The target is the molybdopterin synthase catalytic subunit from leotiomyceta.

Target sequence: MSTSETSSYTPDIPSEPVTKTTDTIHIELTPNDLDSLAATRFVRSPSAGATVLFIGTTRDSFNDKAVSSLSYTSYAPLAISTLYKIASNILTKHACTKIAIIHKLGECPIGEESIVIAVSAPHRKAAWLAGEEALEETKDKAEIWKLERFEGGEGVWRANRDGKVGERVDGGIAGLLGRIEVFADTNV

Starting minibinder sequence: MSIEEMREIREELAKYAKVLIKEFKYLVKIKAPKEDFEELDKKLQLLKKAQFRLYIIARKSLAAAGGKSPELKEILANLEKDMHEVQATVNKI

Folding the sequences together gives this model.
Amino acid sequence: MSTSETSSYTPDIPSEPVTKTTDTIHIELTPNDLDSLAATRFVRSPSAGATVLFIGTTRDSFNDKAVSSLSYTSYAPLAISTLYKIASNILTKHACTKIAIIHKLGECPIGEESIVIAVSAPHRKAAWLAGEEALEETKDKAEIWKLERFEGGEGVWRANRDGKVGERVDGGIAGLLGRIEVFADTNV
Amino acid sequence: MSIEEMREIREELAKYAKVLIKEFKYLVKIKAPKEDFEELDKKLQLLKKAQFRLYIIARKSLAAAGGKSPELKEILANLEKDMHEVQATVNKI
Repeated sequence: MSTSETSSYTPDIPSEPVTKTTDTIHIELTPNDLDSLAATRFVRSPSAGATVLFIGTTRDSFNDKAVSSLSYTSYAPLAISTLYKIASNILTKHACTKIAIIHKLGECPIGEESIVIAVSAPHRKAAWLAGEEALEETKDKAEIWKLERFEGGEGVWRANRDGKVGERVDGGIAGLLGRIEVFADTNV
Repeated sequence: MSIEEMREIREELAKYAKVLIKEFKYLVKIKAPKEDFEELDKKLQLLKKAQFRLYIIARKSLAAAGGKSPELKEILANLEKDMHEVQATVNKI
């Protein structure tokens, strides 16, 4: 069993892909460039008449500022588990055939692929609904963090808010999250 | 965020984790309907978000200290343990 100190020093960006793959689910966190066509080949099946592919890429701006670079980190042991749970739920909920969720870690230059999601299903409606939900769930739940660097300064760490401030609901957990989010965005 | 504040927030999140894990066990015991598990899952997801955000802040602080803060290492180790416990419960839903 690894000690607590060993866990504290786990690299944010692994040198090799971290994967979890079954016959129907492929989850991958990788420092390598993403291969969207490989994702479509994984989800291909004789019983699937439709495949949907989503590719997310790094944009050149965030909140009125020009972005010079973007880097992704994760807590991979949990991020893999979270993404697998998302994928498993989606396969069941939408009766899809196969799903792949692949996320880039490390540097992701402007215009490069940060996330690839492929879903196959017997018919197109299930594939589209599942693909959209997989993306939304990944952004909402996965333990993946991004660092945005802006022109003219040191790198600035920002929470992966996807442009959202976050909903605040009454309750102790929401209150603690609100306190934490203030600090996540203020280390300039 | 001070180390003391990080420790305090981590401890409060751990208390919520214990409460929600007990709630999960209760829902299983009474064979509760799917809707009750869905409501619990929403609370667990919010807790997971808070835990991960604190994890990132603590990791940044440890890096700024050159990896040499026993207090931050302790906070991170406890937080990682808490995060794994919560995820194990989420996986059962």

All structures and binding effects described here are computed predictions, with no measurements behind them.

## Round 1: I56F, Q87D and N91G

The binder's Ile56 rests against target Trp145. On binder helix 3, Gln87 touches target Leu78 and hydrogen-bonds to Thr82, while Asn91 hydrogen-bonds to target Ser81 and Lys85. Is the I56F, Q87D and N91G variant worse at binding than the starting design, our first baseline?

Prediction: Yes, far worse. No reliable bound arrangement emerges. Shortening the two polar residues may cost hydrogen bonds, and phenylalanine may crowd its site, but these effects cannot be separated.

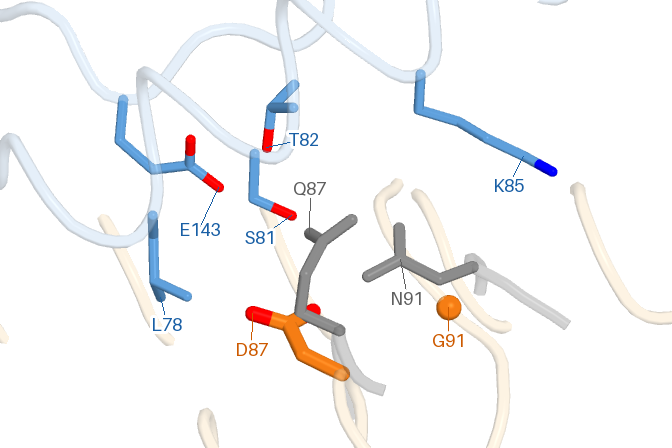
Q87D and N91G are overlaid on the baseline pose near target Leu78, Ser81, Thr82 and Lys85, with old side chains gray, new ones orange and target residues blue. Dashes in these pictures mark polar contacts in a single prediction; some don't hold up in repeat predictions, and the text doesn't count them.

## Round 2: L46M and M83V

Leu46 on binder helix 2 lies against target Ile173 and Ala174, and Met83 on helix 3 meets target Leu78. Suppose L46M and M83V are introduced. What happens to binding?

Prediction: It probably weakens sharply, and the binder cannot be placed with confidence. Both replacements remain hydrophobic, which suggests that shape or reach matters at one or both sites.

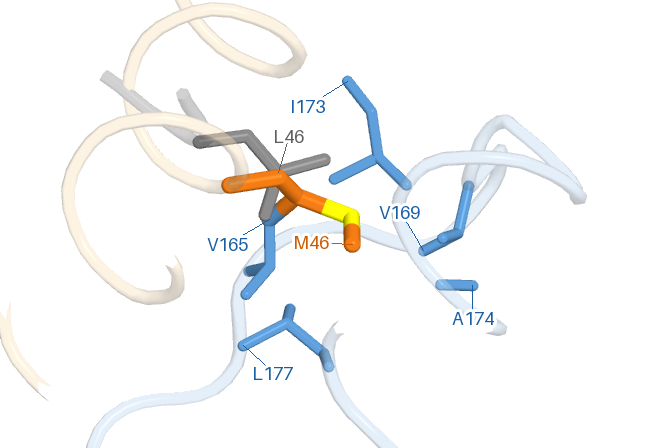
L46M is shown with target Ile173, Ala174 and Leu177.

## Round 3: A50V

Ala50 on binder helix 2 touches target Leu177. Does A50V compromise binding?

Prediction: It doesn't; it strengthens it, and this variant becomes the baseline. Val50 keeps the contact and also reaches target Leu176, so its extra methyl groups probably fill space against this hydrophobic helix. Elsewhere, binder Met1 gains target Ile180, while binder Leu47 and Arg59 lose their links to target Ile173 and Thr10, respectively.

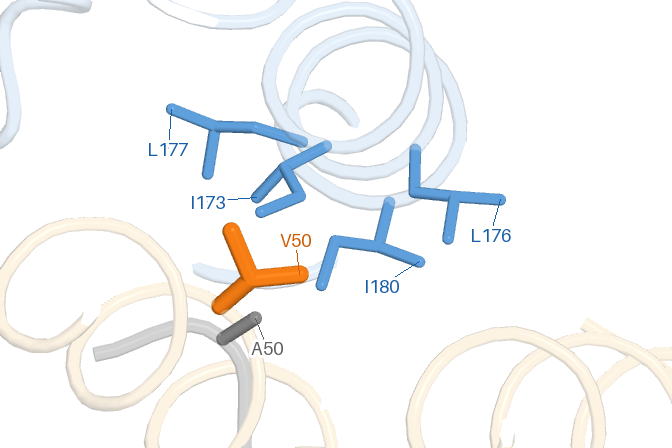
A50V is shown with target Ile173, Leu176, Leu177 and Ile180.

## Round 4: K49F and E80D

Lys49 on binder helix 2 forms a salt bridge with target Asp140, and Glu80 on helix 3 leans on target Tyr75. True or false: the K49F and E80D variant binds less tightly than the baseline?

Prediction: True, much less tightly, with no trustworthy model of the complex. Phenylalanine cannot pair with a negative charge, a plausible cause, though the shorter aspartate may contribute too.

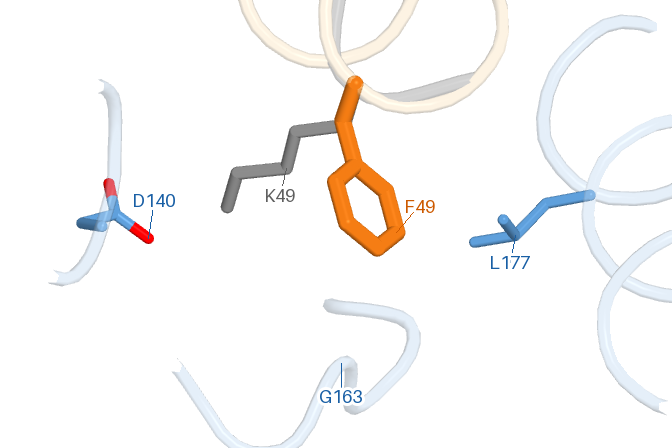
K49F is overlaid on the baseline pose near target Asp140, Gly163 and Leu177.

## Round 5: R53K and R59K

On binder helix 2, Arg53 forms a salt bridge with target Glu181, and Arg59 with target Asp12. Are R53K and R59K together predicted to strengthen or weaken binding?

Prediction: They weaken it. Both salt bridges survive, and Lys53 also lies against target Leu177 and Ile180. The contacts do not explain the decline, and neither replacement can be singled out.

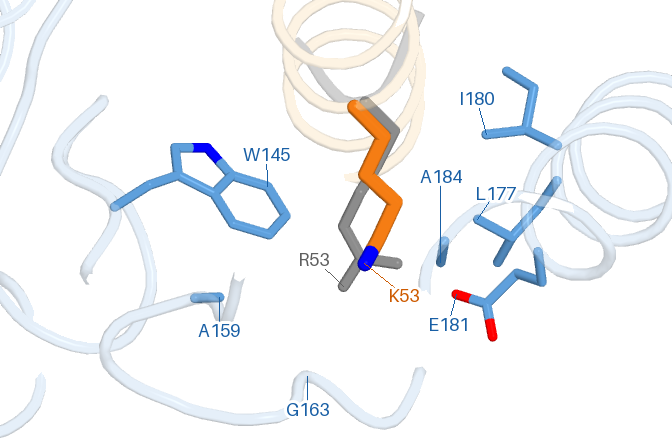
R53K is shown with target Leu177, Ile180 and Glu181.

## Round 6: I93L

Ile93, at the binder's C-terminus, only grazes target Lys85. What's the verdict on I93L?

Prediction: Neutral. Binding is essentially unchanged, and the baseline keeps isoleucine. Leucine makes the same faint contact, while binder Val50 picks up target Ile173. This position is probably too peripheral for a similar side chain to matter.

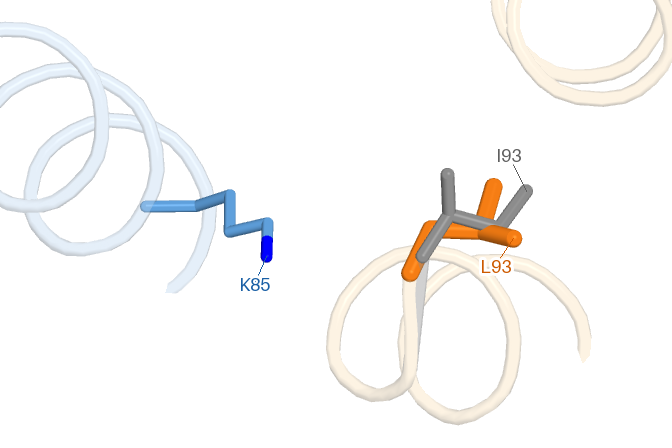
I93L is shown with target Lys85.

## Round 7: Y16F and E80Q

Tyr16 on binder helix 1 covers target Gly172, Ile173 and Leu176, and binder Glu80 meets target Tyr75. Is the Y16F and E80Q variant worse at binding than the baseline?

Prediction: No, they're comparable, and the baseline stands. Both new residues keep the same partners, suggesting that neither the tyrosine's hydroxyl nor the glutamate's charge is essential.

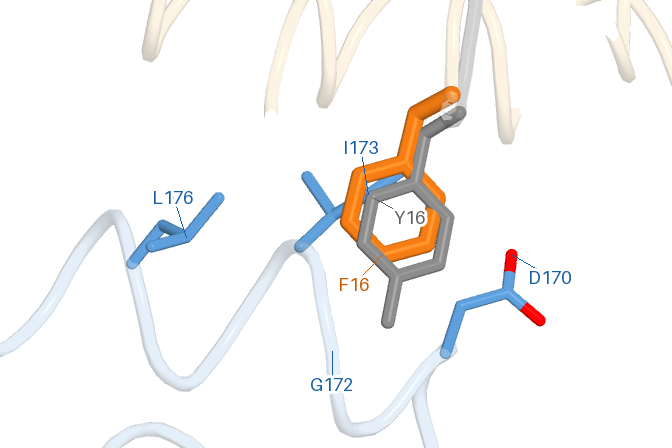
Y16F is shown with target Gly172, Ile173 and Leu176.

## Round 8: Q45V

Gln45 on binder helix 2 lies alongside target Lys141. Suppose Q45V is introduced. What happens to binding?

Prediction: It probably weakens. Valine still touches the same lysine, so no lost partner explains this. A flexible, polar glutamine may suit a charged neighbour better, and valine is also less favourable in a helix.

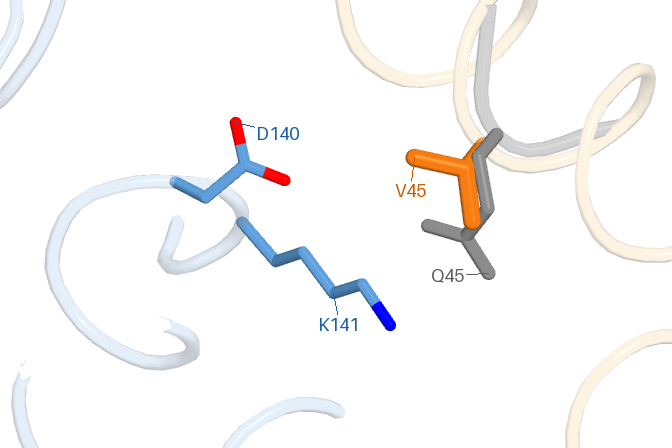
Q45V is shown with target Asp140 and Lys141.

## Round 9: K60E and A63R

Near the end of binder helix 2, Lys60 rests on target Trp157 and Ala63 just brushes target Ser8. Do K60E and A63R compromise binding?

Prediction: They don't; they strengthen it, and both enter the baseline. Glu60 only skims target Trp157, as Arg63 does target Asp12. The gains lie elsewhere: binder Arg53 meets target Trp145, and binder Arg59 settles against target Asp12 and hydrogen-bonds to Thr73. The rearranged charges may help position these neighbours, though neither replacement can take the credit alone.

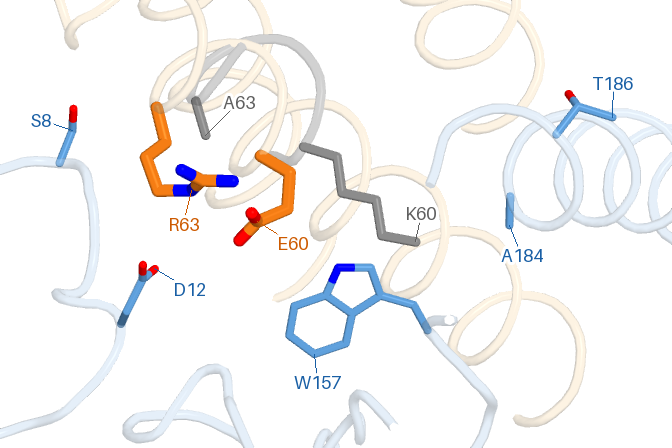
K60E and A63R are shown with target Ser8, Asp12 and Trp157.

## Round 10: G67N

Gly67 sits in a binder loop and has no consistent target contact in the baseline. True or false: the G67N variant binds less tightly?

Prediction: False; binding is roughly equal, and glycine stays. Asparagine makes only a glancing contact with target Tyr9, apparently too little to matter.

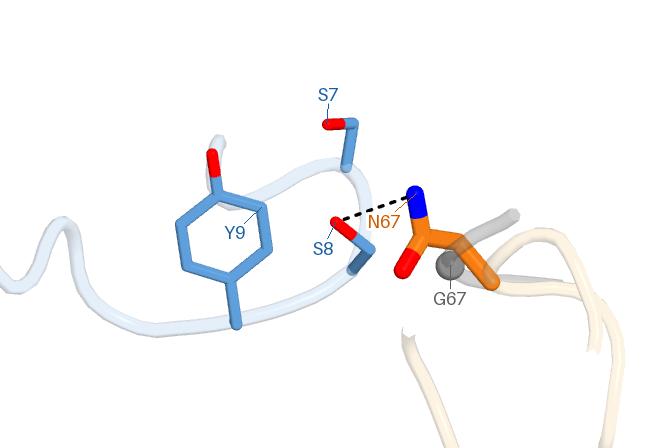
G67N is shown with target Ser7, Ser8 and Tyr9.

## Round 11: F52S and Q87E

Phe52 on binder helix 2 nestles among target Ser74, Tyr75, Glu143, Ile144 and Trp145, while binder Gln87 touches target Leu78. Are F52S and Q87E together predicted to strengthen or weaken binding?

Prediction: They weaken it. Ser52 retains only target Glu143, while Glu87 keeps target Leu78 and hydrogen-bonds to Ser81. Binder Lys48 and Lys49 find other contacts but lose their salt bridges to target Glu143 and Asp140. The missing ring, the added negative charge or both could drive this shift.

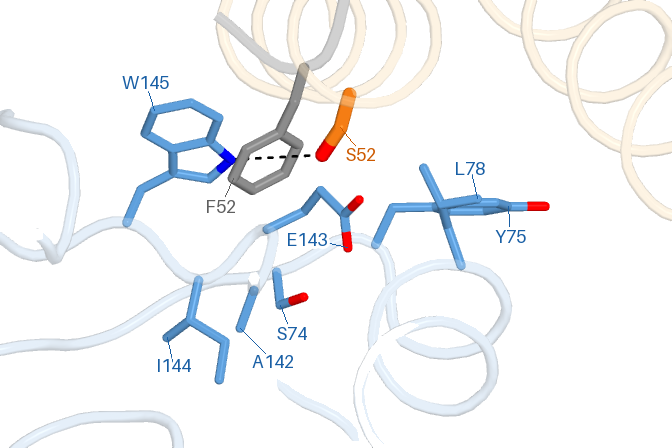
F52S is shown with target Tyr75, Leu78, Glu143 and Trp145.

## Round 12: K43R

Lys43 on binder helix 2 scarcely reaches target Ile173. What's the verdict on K43R?

Prediction: Neutral, with binding about the same and the baseline retained. Arginine keeps the charge and the marginal contact. Binder Glu80 loses a hydrogen bond to target Tyr75, seemingly at little cost.

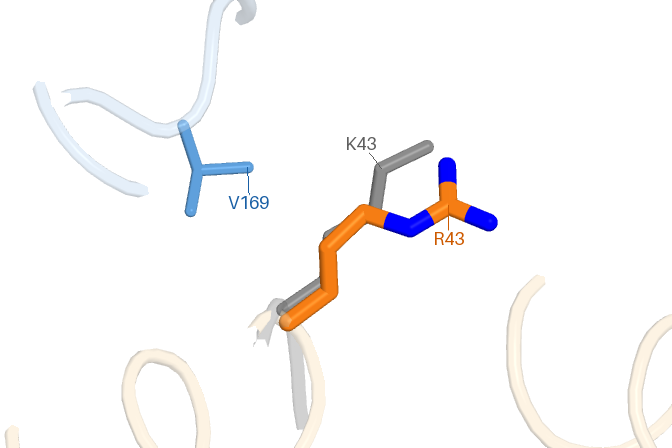
K43R is shown with target Val169.

## Round 13: F52P, I57A and K73R

Binder Phe52 spans the target patch around Tyr75 and Trp145, and binder Ile57 grazes target Ile180. Lys73 on binder helix 3 has no lasting target partner. Is the F52P, I57A and K73R variant worse at binding than the baseline?

Prediction: Yes, far worse, and its position on the target is uncertain. Proline is the likeliest cause, since it disrupts backbone hydrogen bonding and could distort helix 2, but it is not tested alone.

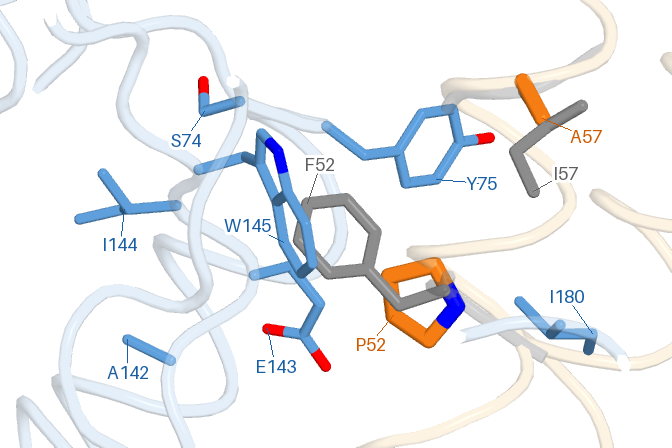
F52P and I57A are overlaid on the baseline pose near target Tyr75, Trp145 and Ile180.

## Round 14: F52S

The ring of binder Phe52 contacts target Ser74, Tyr75 and Glu143 through Trp145. Suppose F52S is introduced by itself. What happens to binding?

Prediction: Probably little change at all, and the baseline keeps phenylalanine. Serine merely brushes target Glu143 and Trp145. Binder Lys49, Arg59 and Glu80 give up some contact, while binder Glu5 gains target Phe183. The ring thus seems dispensable despite its broad footprint, which points to Q87E, alone or combined with F52S, as the trouble in round 11.

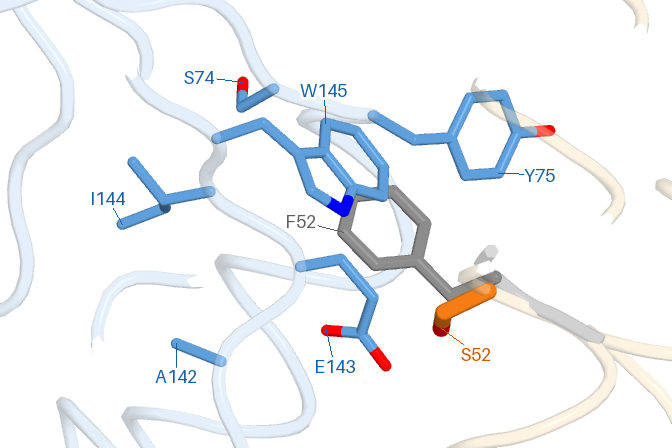
F52S is shown with target Ser74, Tyr75, Glu143, Ile144 and Trp145.

## Round 15: P33S and E60K

Pro33 lies in a binder loop with no regular target contact, and binder Glu60 lightly touches target Trp157. Do P33S and E60K compromise binding?

Prediction: Yes, severely, and no dependable bound structure emerges. Earlier baselines tolerate Lys60, so that residue alone is an incomplete explanation. It may now concentrate too much positive charge beside binder Arg59 and Arg63, or losing the proline may loosen the turn between helices.

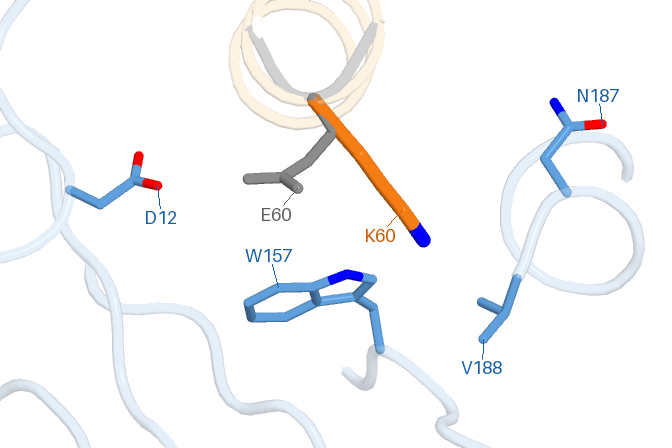
E60K is overlaid on the baseline pose near target Asp12 and Trp157.

## Round 16: E12I and R63K

Glu12 on binder helix 1 lies against target Leu176, and binder Arg63 skims target Asp12. True or false: the E12I and R63K variant binds less tightly than the baseline?

Prediction: False; binding is roughly equal, and neither replacement is kept. Ile12 hardly reaches target Leu176, and Lys63 has no stable partner. Binder Tyr16 and Val50 also lose target Leu176, and Tyr16 loses target Gly172, so some loosening along this target helix appears tolerable.

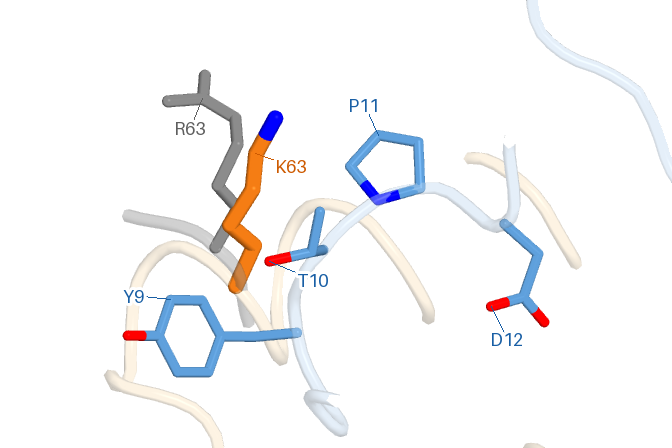
R63K is shown with target Tyr9, Thr10, Pro11 and Asp12.

## Round 17: L54Y, I56Y and A77Y

On binder helix 2, Leu54 grazes target Ile180 and Ile56 rests on target Trp145. Ala77 on binder helix 3 makes no persistent target contact. Are L54Y, I56Y and A77Y together predicted to strengthen or weaken binding?

Prediction: They weaken it greatly. Tyr54 does lie against target Ile180, and Tyr56 touches target Trp145 and hydrogen-bonds to Trp157. However, binder Val50, Arg59 and Met83 lose their links to target Leu176, Ser74 and Tyr75, respectively. The bulky rings may disturb the overall fit even as they make contacts of their own.

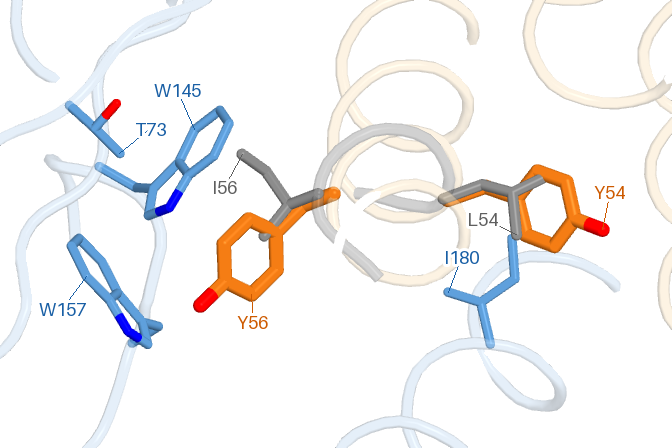
I56Y and L54Y are shown with target Thr73, Trp145, Trp157 and Ile180.

## Round 18: Y16E, R53K and I57A

Binder Tyr16 covers target Gly172, Ile173 and Leu176. On binder helix 2, Arg53 meets target Trp145 and Leu177, and Ile57 just reaches target Ile180. What's the verdict on Y16E, R53K and I57A?

Prediction: Favourable. Binding improves, and all three are kept. Glu16 retains only target Ile173. Lys53 lies against target Trp145, Ile180 and Val182 and hydrogen-bonds to the backbone of Leu177 and Ile180, while Ala57 meets target Val182. Binder Leu47 and Val50 gain target Ile173, and binder Leu54 gains target Ile180.

Alanine may make room for the target's loop, letting lysine reach backbone carbonyls at the end of the adjoining helix. R53K also appears in the variant predicted to be weaker in round 5, so its companions probably matter, and the credit belongs to the set.

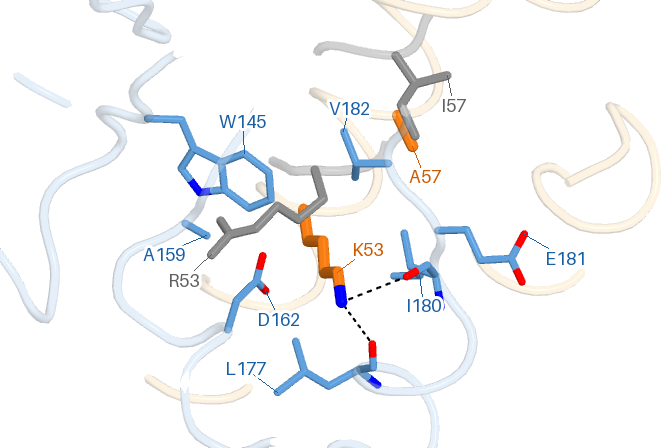
R53K and I57A are shown with target Trp145, Leu177, Ile180 and Val182.

## What this target wants

The best design comes from round 18 and carries Y16E, A50V, R53K, I57A, K60E and A63R. Its interface is modelled with confidence, and it is predicted to bind far better than the starting design.

Final sequence: MSIEEMREIREELAKEAKVLIKEFKYLVKIKAPKEDFEELDKKLQLLKKVQFKLYIAARESLRAAGGKSPELKEILANLEKDMHEVQATVNKI

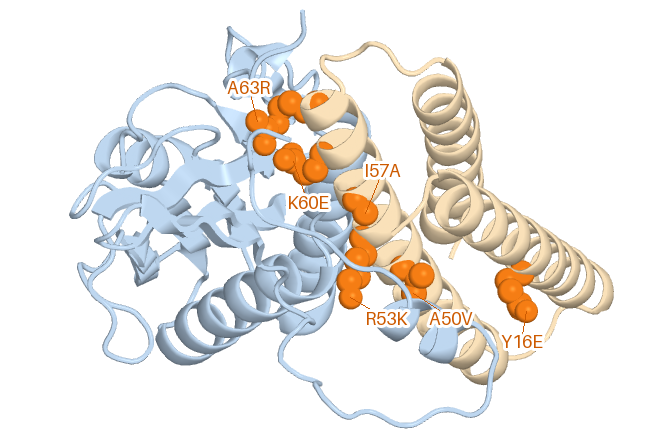
The whole final complex is shown with the target pale blue, the binder pale orange and side chains that differ from the start as orange spheres.

The predictions favour a fitted hydrophobic surface against target Ile173, Leu176, Leu177 and Ile180, supplied by binder Ile9, Leu13, Leu46, Leu47, Val50 and Leu54. Valine at position 50 is the only replacement that improves predicted binding when tested alone. Binder Lys53 and a small Ala57 are favoured along the target's following loop, as a set with Glu16. Binder Glu60 and Arg63 are favoured as a pair, beside an Arg59 that engages target Asp12 and Thr73.

The predictions also favour keeping binder Lys48 and Lys49 opposite target Glu143 and Asp140, polar Gln45 beside target Lys141, and aliphatic Ile56 on target Trp145. On binder helix 3, Met83 and His84 cover target Tyr75 and Leu78, while the neutral amides Gln87 and Asn91 hydrogen-bond to target Thr82 and Ser81. Most of this rests on modelled contacts or combined replacements, so individual contributions remain uncertain.

Binder positions 43, 67 and 93 tolerate the replacements tried, and position 52 accepts serine. The predictions favour avoiding valine at 45 and, less certainly, proline within helix 2, aromatic rings at 49 or 56, an acidic residue at 87, and the pairs L46M with M83V and P33S with E60K.